The target is an HTH iclR-type domain-containing protein from Betaproteobacteria.

Target sequence: MLMTSEPFAPDEASMDAGIEAPPAEKIKKQRMLRDVALLLAKHEVRNMKRWFEEFDRDIMLPILLGEIALHNIGTPSSGAVDGEGLPECTLKPCNAYSIAAATGLPRETVRRKVARLVELGWVSRRKNGHLYVSSGALHHFGHLMSSRELPDLIDTADRARRLLGD

Starting minibinder sequence: MFKAYLLIKLITIAMALSGDEKFDKLLEKVIKLLESGEFTPETAKEFADELIKLLEKAGDDEDYQFLAEIAKQIKKEAEEEMQ

A model of the two together, with the target as the first chain:
Amino acid sequence: MLMTSEPFAPDEASMDAGIEAPPAEKIKKQRMLRDVALLLAKHEVRNMKRWFEEFDRDIMLPILLGEIALHNIGTPSSGAVDGEGLPECTLKPCNAYSIAAATGLPRETVRRKVARLVELGWVSRRKNGHLYVSSGALHHFGHLMSSRELPDLIDTADRARRLLGD
Amino acid sequence: MFKAYLLIKLITIAMALSGDEKFDKLLEKVIKLLESGEFTPETAKEFADELIKLLEKAGDDEDYQFLAEIAKQIKKEAEEEMQ
Repeated sequence: MLMTSEPFAPDEASMDAGIEAPPAEKIKKQRMLRDVALLLAKHEVRNMKRWFEEFDRDIMLPILLGEIALHNIGTPSSGAVDGEGLPECTLKPCNAYSIAAATGLPRETVRRKVARLVELGWVSRRKNGHLYVSSGALHHFGHLMSSRELPDLIDTADRARRLLGD
Repeated sequence: MFKAYLLIKLITIAMALSGDEKFDKLLEKVIKLLESGEFTPETAKEFADELIKLLEKAGDDEDYQFLAEIAKQIKKEAEEEMQ
């Protein structure tokens, strides 16, 4: 077809992008965003409840364990991984003073919480005061991340995508 | 700093669960003080107290009670820092 109608038939149904959506479409979008926010909130609460139970119902313990782990790993130097996909690295030491500085918690609070993490088997404290996440913590929480937390995140993302209409 | 971020997370969750504007207003206060660098253990305790009150009024839902329990732990940690 070589006939063109390009100059003389403006499409009235083609609204410009500056016009606000009709009220019904705005309400539908608001409900969709609310439903997504609710889905994400429920995901977060479920995740927090799981960590709460893993850490003697003390929400500060998983925060501190994570901070210790990050200090031990430091900056990944090469991205090398072992056969299980975990970074291959030599753990760097940290101590209660550096953890207190990083978290903004009092040193005595950090000392008490670290002692609890040691009792739970998640942190090793050496004679010189150096702190390391234990090998048991790495394996246990690494397993939970891959076997539970990742599938839950993917499922939540899939549900969110369906609510948004892809 | 962790207390500020944890408070923001709890308030954001409570906003999504309830739809109550009172949580939005509390969130704005926390963010404003955090951005200005004026967030202290004293303000952390005050925000946690207000959050607990709002959560206790939000209803009997188990999720509100759980969030309130966490907010109470934040309050306790802030009080220890004030000593």

Every structure and binding outcome described here was computed, not measured.

## Mutant 1

E62L+E80G was predicted to be tolerated but brought no gain, so the starting sequence remained the working design. In helix 4 of the binder, Glu62 and Glu80 lost their salt bridges to the target's Lys49 and Arg112. Neither ion pair appeared essential.

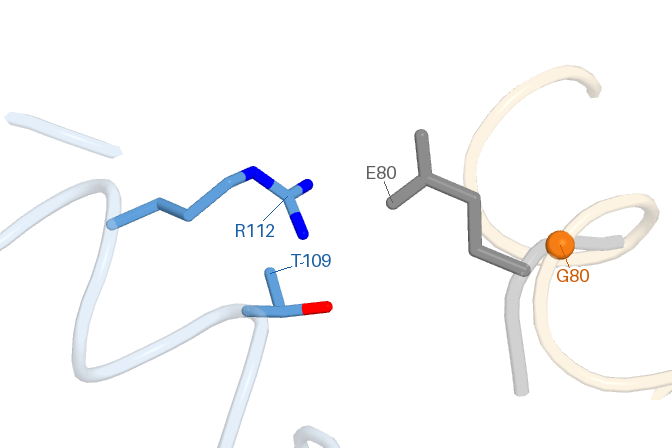
E80G near target Thr109 and Arg112, with the old side chain gray, the new one orange and target residues blue. Dashes in these pictures mark polar contacts in a single prediction; the discussion ignores those that don't recur across predictions.

## Mutant 2

E62R+L67Y was predicted to be severely damaging. No reliable binding mode emerged. Arginine may have repelled target Lys49, the former partner of Glu62, or tyrosine may have been too bulky where Leu67 had only grazed target Val45.

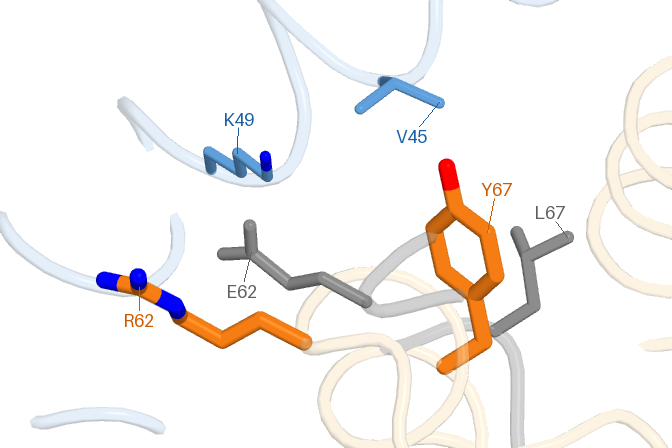
L67Y and E62R near target Val45 and Lys49.

## Mutant 3

The prediction for I70Q+E77D was also strongly damaging. Asp77 kept the contacts of Glu77, but Gln70 lost the packing of Ile70 against target Met48, and binder Gln73 lost its hydrogen bonds to the backbone of target Arg57 and Ile59. A polar amide probably suited this hydrophobic patch poorly.

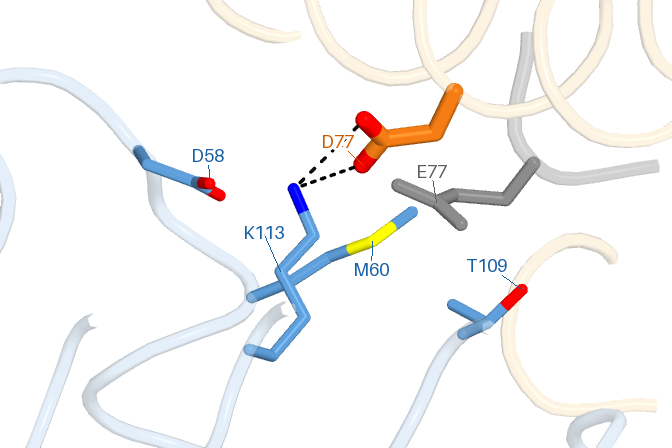
E77D near target Asp58, Met60, Thr109 and Lys113.

## Mutant 4

M1S+I70V was predicted to be advantageous and became the working design. Val70, smaller but still β-branched, packed against target Met48, Phe52 and Ile59 as isoleucine had. At the binder's N-terminus, Ser1 gave up a marginal contact with target Thr103. The contacts did not explain the gain, and neither mutation could be credited alone.

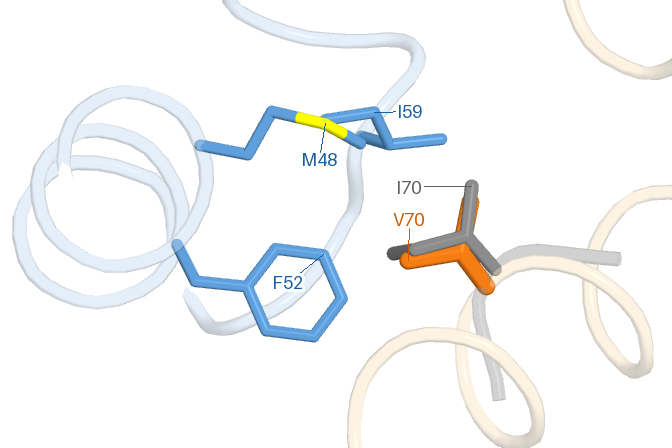
I70V near target Met48, Phe52 and Ile59.

## Mutant 5

D63Q+F66Y proved highly damaging in the prediction, leaving no trustworthy pose. Binder Asp63 had formed salt bridges with target Lys42 and Lys49, while Phe66 had lain against Met48, Lys49 and Phe52. Removing the charge or adding a hydroxyl to this largely nonpolar site could have been responsible.

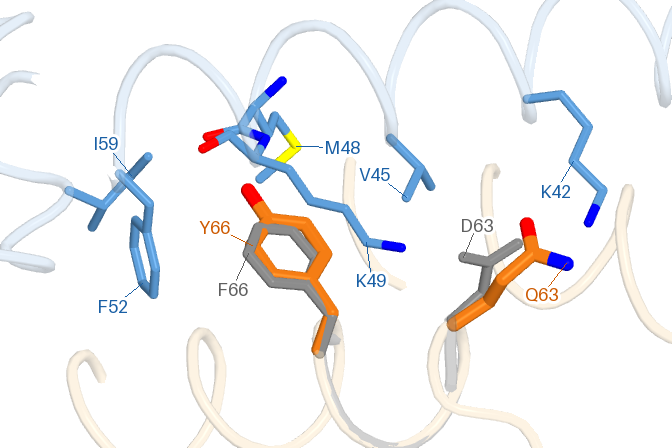
F66Y and D63Q, overlaid on the earlier pose, near target Lys42, Met48, Lys49 and Phe52.

## Mutant 6

L6W+F66L was predicted to be damaging. In helix 1, Trp6 packed against target Ile59 and Ile63, which leucine had only brushed, and Leu66 retained the partners of Phe66. However, binder Phe2 lost contact with target Thr103, and Val70 with Met48. The large indole may have displaced its neighbors, or leucine may have filled the phenyl ring's space incompletely.

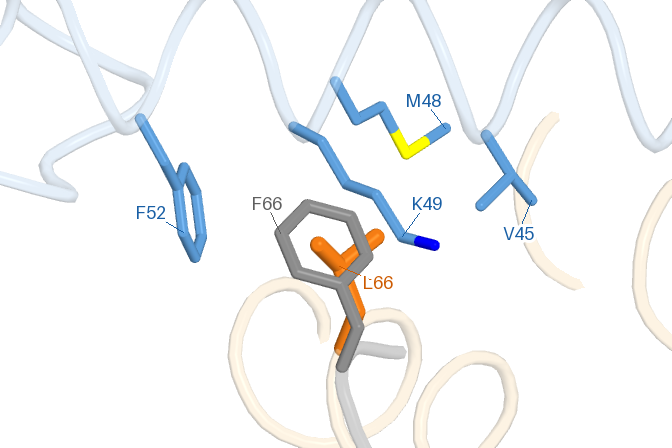
F66L near target Val45, Met48, Lys49 and Phe52.

## Mutant 7

For V70L+E81F, the predicted effect was very damaging. Leu70 no longer reached target Ile59, and Phe81 lay against target Leu105 where Glu81 had touched Pro106. The binder shifted, and its Ala16 and Leu17 lost their contacts with target Ala37 and Lys42. Hydrophobicity alone was apparently insufficient, with shape mattering at one or both positions.

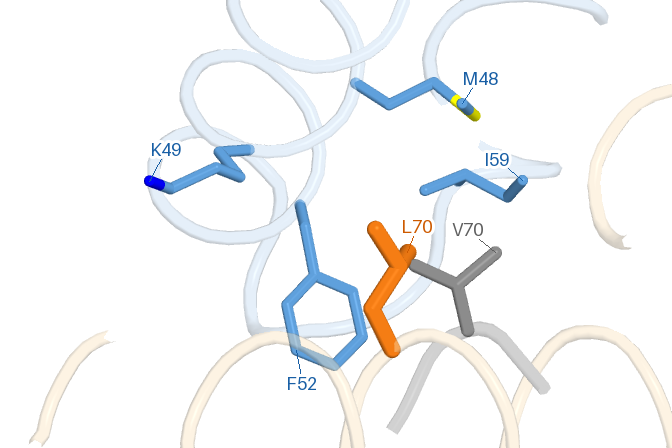
V70L near target Met48, Phe52 and Ile59, with the old binder overlaid on the new pose.

## Mutant 8

V70R+Q73V was predicted to be severely damaging. The complex could not be modelled with confidence. Arginine would have brought a charge to the target's Met48, Phe52 and Ile59, while valine could not replace the hydrogen bonds from Gln73 to the backbone of the target's Arg57 and Ile59.

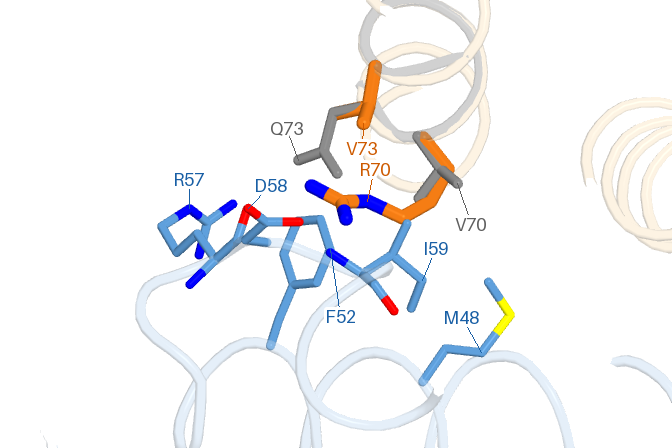
Q73V and V70R, overlaid on the earlier pose, near target Met48, Phe52, Arg57, Asp58 and Ile59.

## Mutant 9

L6F+L17F was tolerated in the prediction, without displacing the working design. Phe6 packed against target Ile59, Met60 and Ile63, and Phe17 extended the contact at Lys42 to Leu38, Ala41 and Val45. Binder Asp63, however, lost its salt bridge to Lys42, which may have offset the added packing.

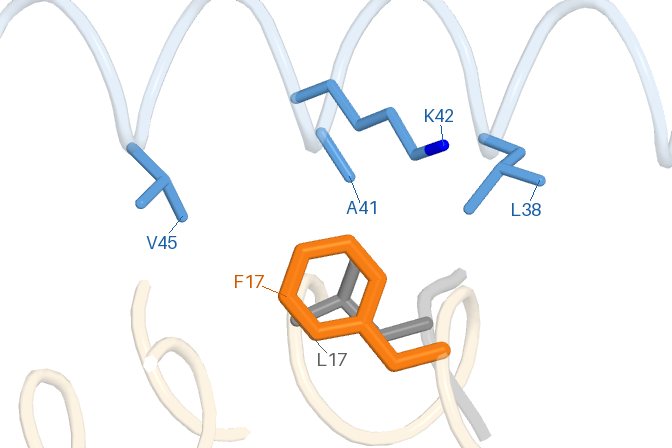
L17F near target Leu38, Ala41, Lys42 and Val45.

## Mutant 10

L67I+E80N was predicted to be neutral and was not retained. Neither new side chain held a steady contact with the target. Leu67 had scarcely met target Val45, and the salt bridge from Glu80 to target Arg112 again seemed dispensable.

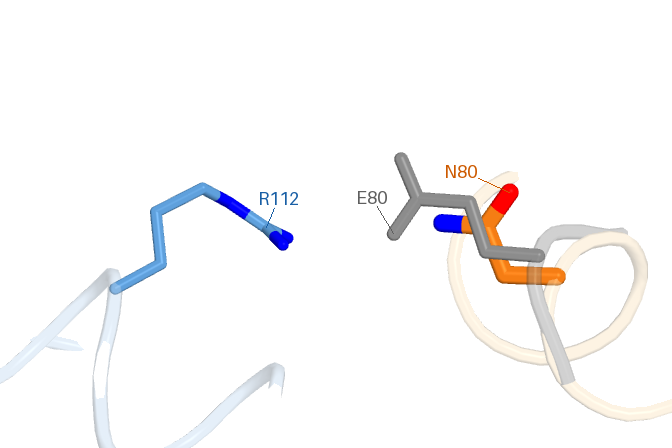
E80N near target Arg112.

## Mutant 11

A strongly damaging effect was predicted for E62I+V70P. No credible pose was found. Since the salt bridge from Glu62 to target Lys49 had been expendable in mutant 1, proline was the likelier cause. Lacking a backbone NH, it could have distorted helix 4 where Val70 had met the target's hydrophobic patch.

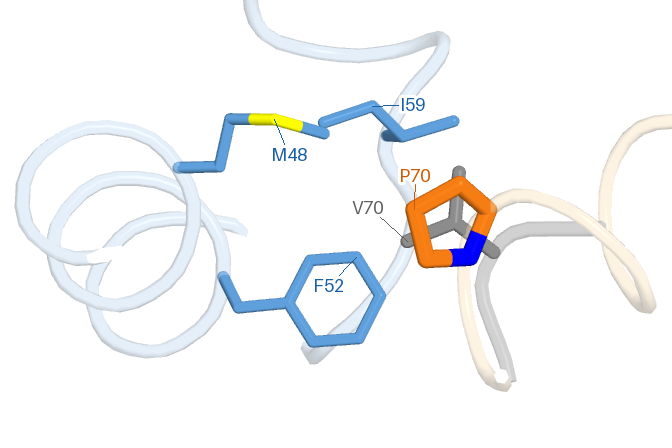
V70P, overlaid on the earlier pose, near target Met48, Phe52 and Ile59.

## Mutant 12

F2L+I11S was predicted to be advantageous, and both mutations joined the working design. Leu2 kept the packing of Phe2 against target Met60, Ile63 and Thr103, reached Leu105, and formed a backbone-to-backbone hydrogen bond with Thr103. Binder Leu6 and Lys9 also gained packing against target Met60 and Met48, respectively. The smaller side chain may have let helix 1 settle more snugly, although an indirect contribution from position 11, which had no steady target contact, remained possible.

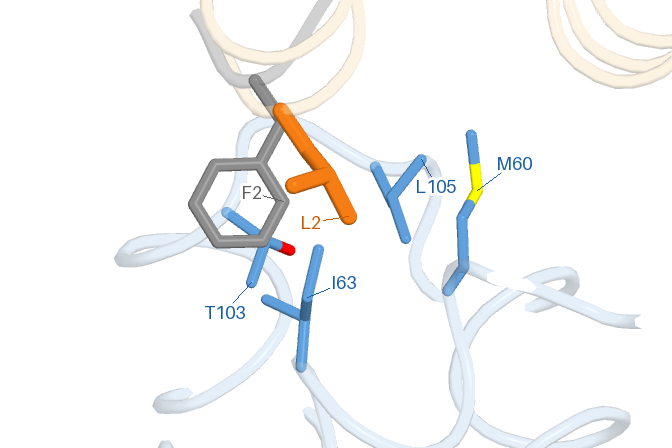
F2L near target Met60, Ile63, Thr103 and Leu105.

## Mutant 13

L6F+V70Q was predicted to be highly damaging. It gave no dependable pose. Leu6 had packed against target Met60 and Ile63, and Val70 against Met48 and Ile59. Phe6 had been accommodated in mutant 9, albeit in an earlier background, so suspicion fell on the polar Gln70, shared with mutant 3.

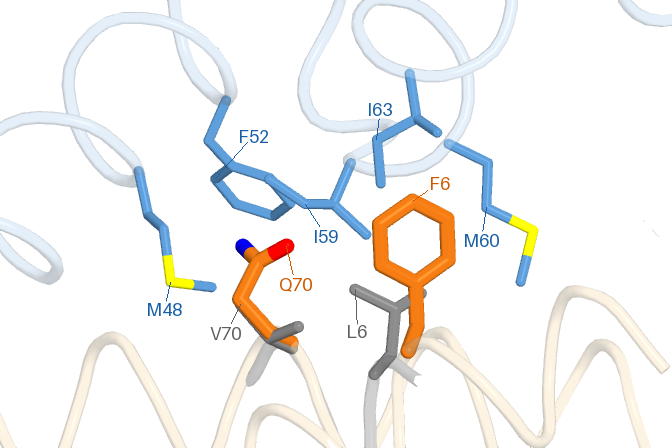
V70Q and L6F, overlaid on the earlier pose, near target Met48, Ile59, Met60 and Ile63.

## Mutant 14

With I13P+F66Y, the prediction was again severely damaging. Tyr66 hydrogen-bonded to target Glu53 but left Met48. Pro13 touched target Ala41 and Val45 instead of Glu44, and binder Leu17 lost Ala41 and Lys42. Proline may have disturbed helix 1, though Tyr66, also present in mutant 5, could have contributed.

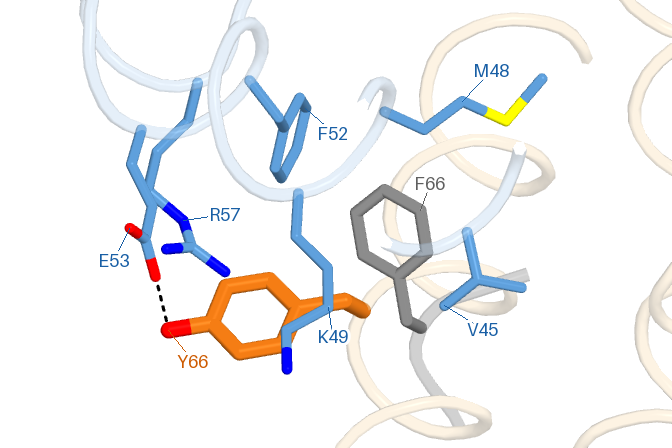
F66Y near target Met48, Lys49, Phe52 and Glu53.

## Mutant 15

L2S+E77V was predicted to be tolerated, and the working design stood. Ser2 lost leucine's packing but kept the backbone hydrogen bond to target Thr103 and added another from its hydroxyl. Val77 still touched target Met60, shedding both a salt bridge to Lys113 and a like-charge approach to Asp58. Gains and losses may have balanced.

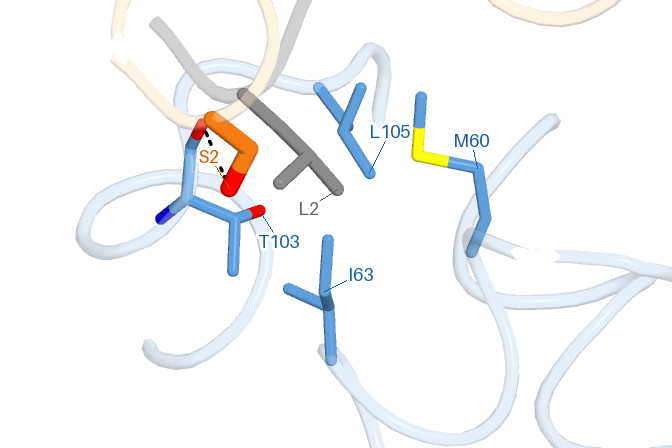
L2S near target Met60, Ile63, Thr103 and Leu105.

## Requirements of the target

The best design was mutant 12, carrying M1S+F2L+I11S+I70V. Its modelled interface was confident, and it was predicted to bind far better than the starting design.

Final sequence: SLKAYLLIKLSTIAMALSGDEKFDKLLEKVIKLLESGEFTPETAKEFADELIKLLEKAGDDEDYQFLAEVAKQIKKEAEEEMQ

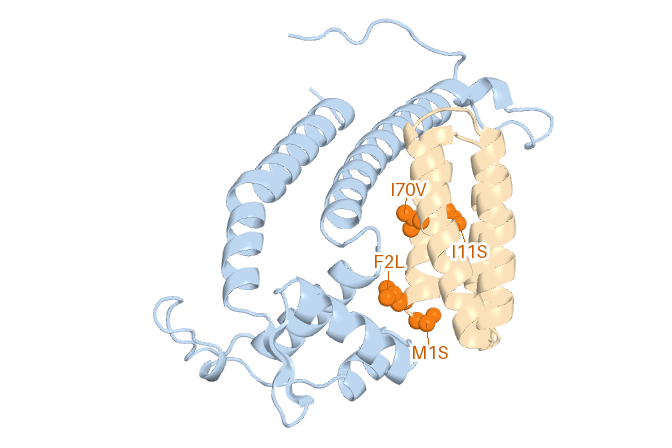
The final complex, with the target pale blue, the binder pale orange and side chains that differ from the start as orange spheres.

The predictions favored a compact, β-branched hydrophobic residue at binder position 70 and phenylalanine at 66, together covering target Met48, Phe52 and Ile59. In helix 1, they favored leucines at 2 and 6 against target Met60 and Ile63, with a backbone hydrogen bond to Thr103, though serine at 2 was tolerated alongside E77V. Binder Ile13, Ala16 and Leu17 supplied further nonpolar packing.

Around this core, the best design paired Asp63 with target Lys42 and Lys49, Lys9 with Glu44, and Glu69 with Arg57, while Gln73 hydrogen-bonded to the target loop at Asp58 and Ile59. The salt bridges from binder positions 62, 77 and 80 appeared optional.

The predictions disfavored glutamine, arginine or leucine at binder position 70, tyrosine or leucine at 66, replacement of Asp63 or Gln73, and proline in either contacting helix. Because all mutations were made in pairs, each of these preferences remained an inference.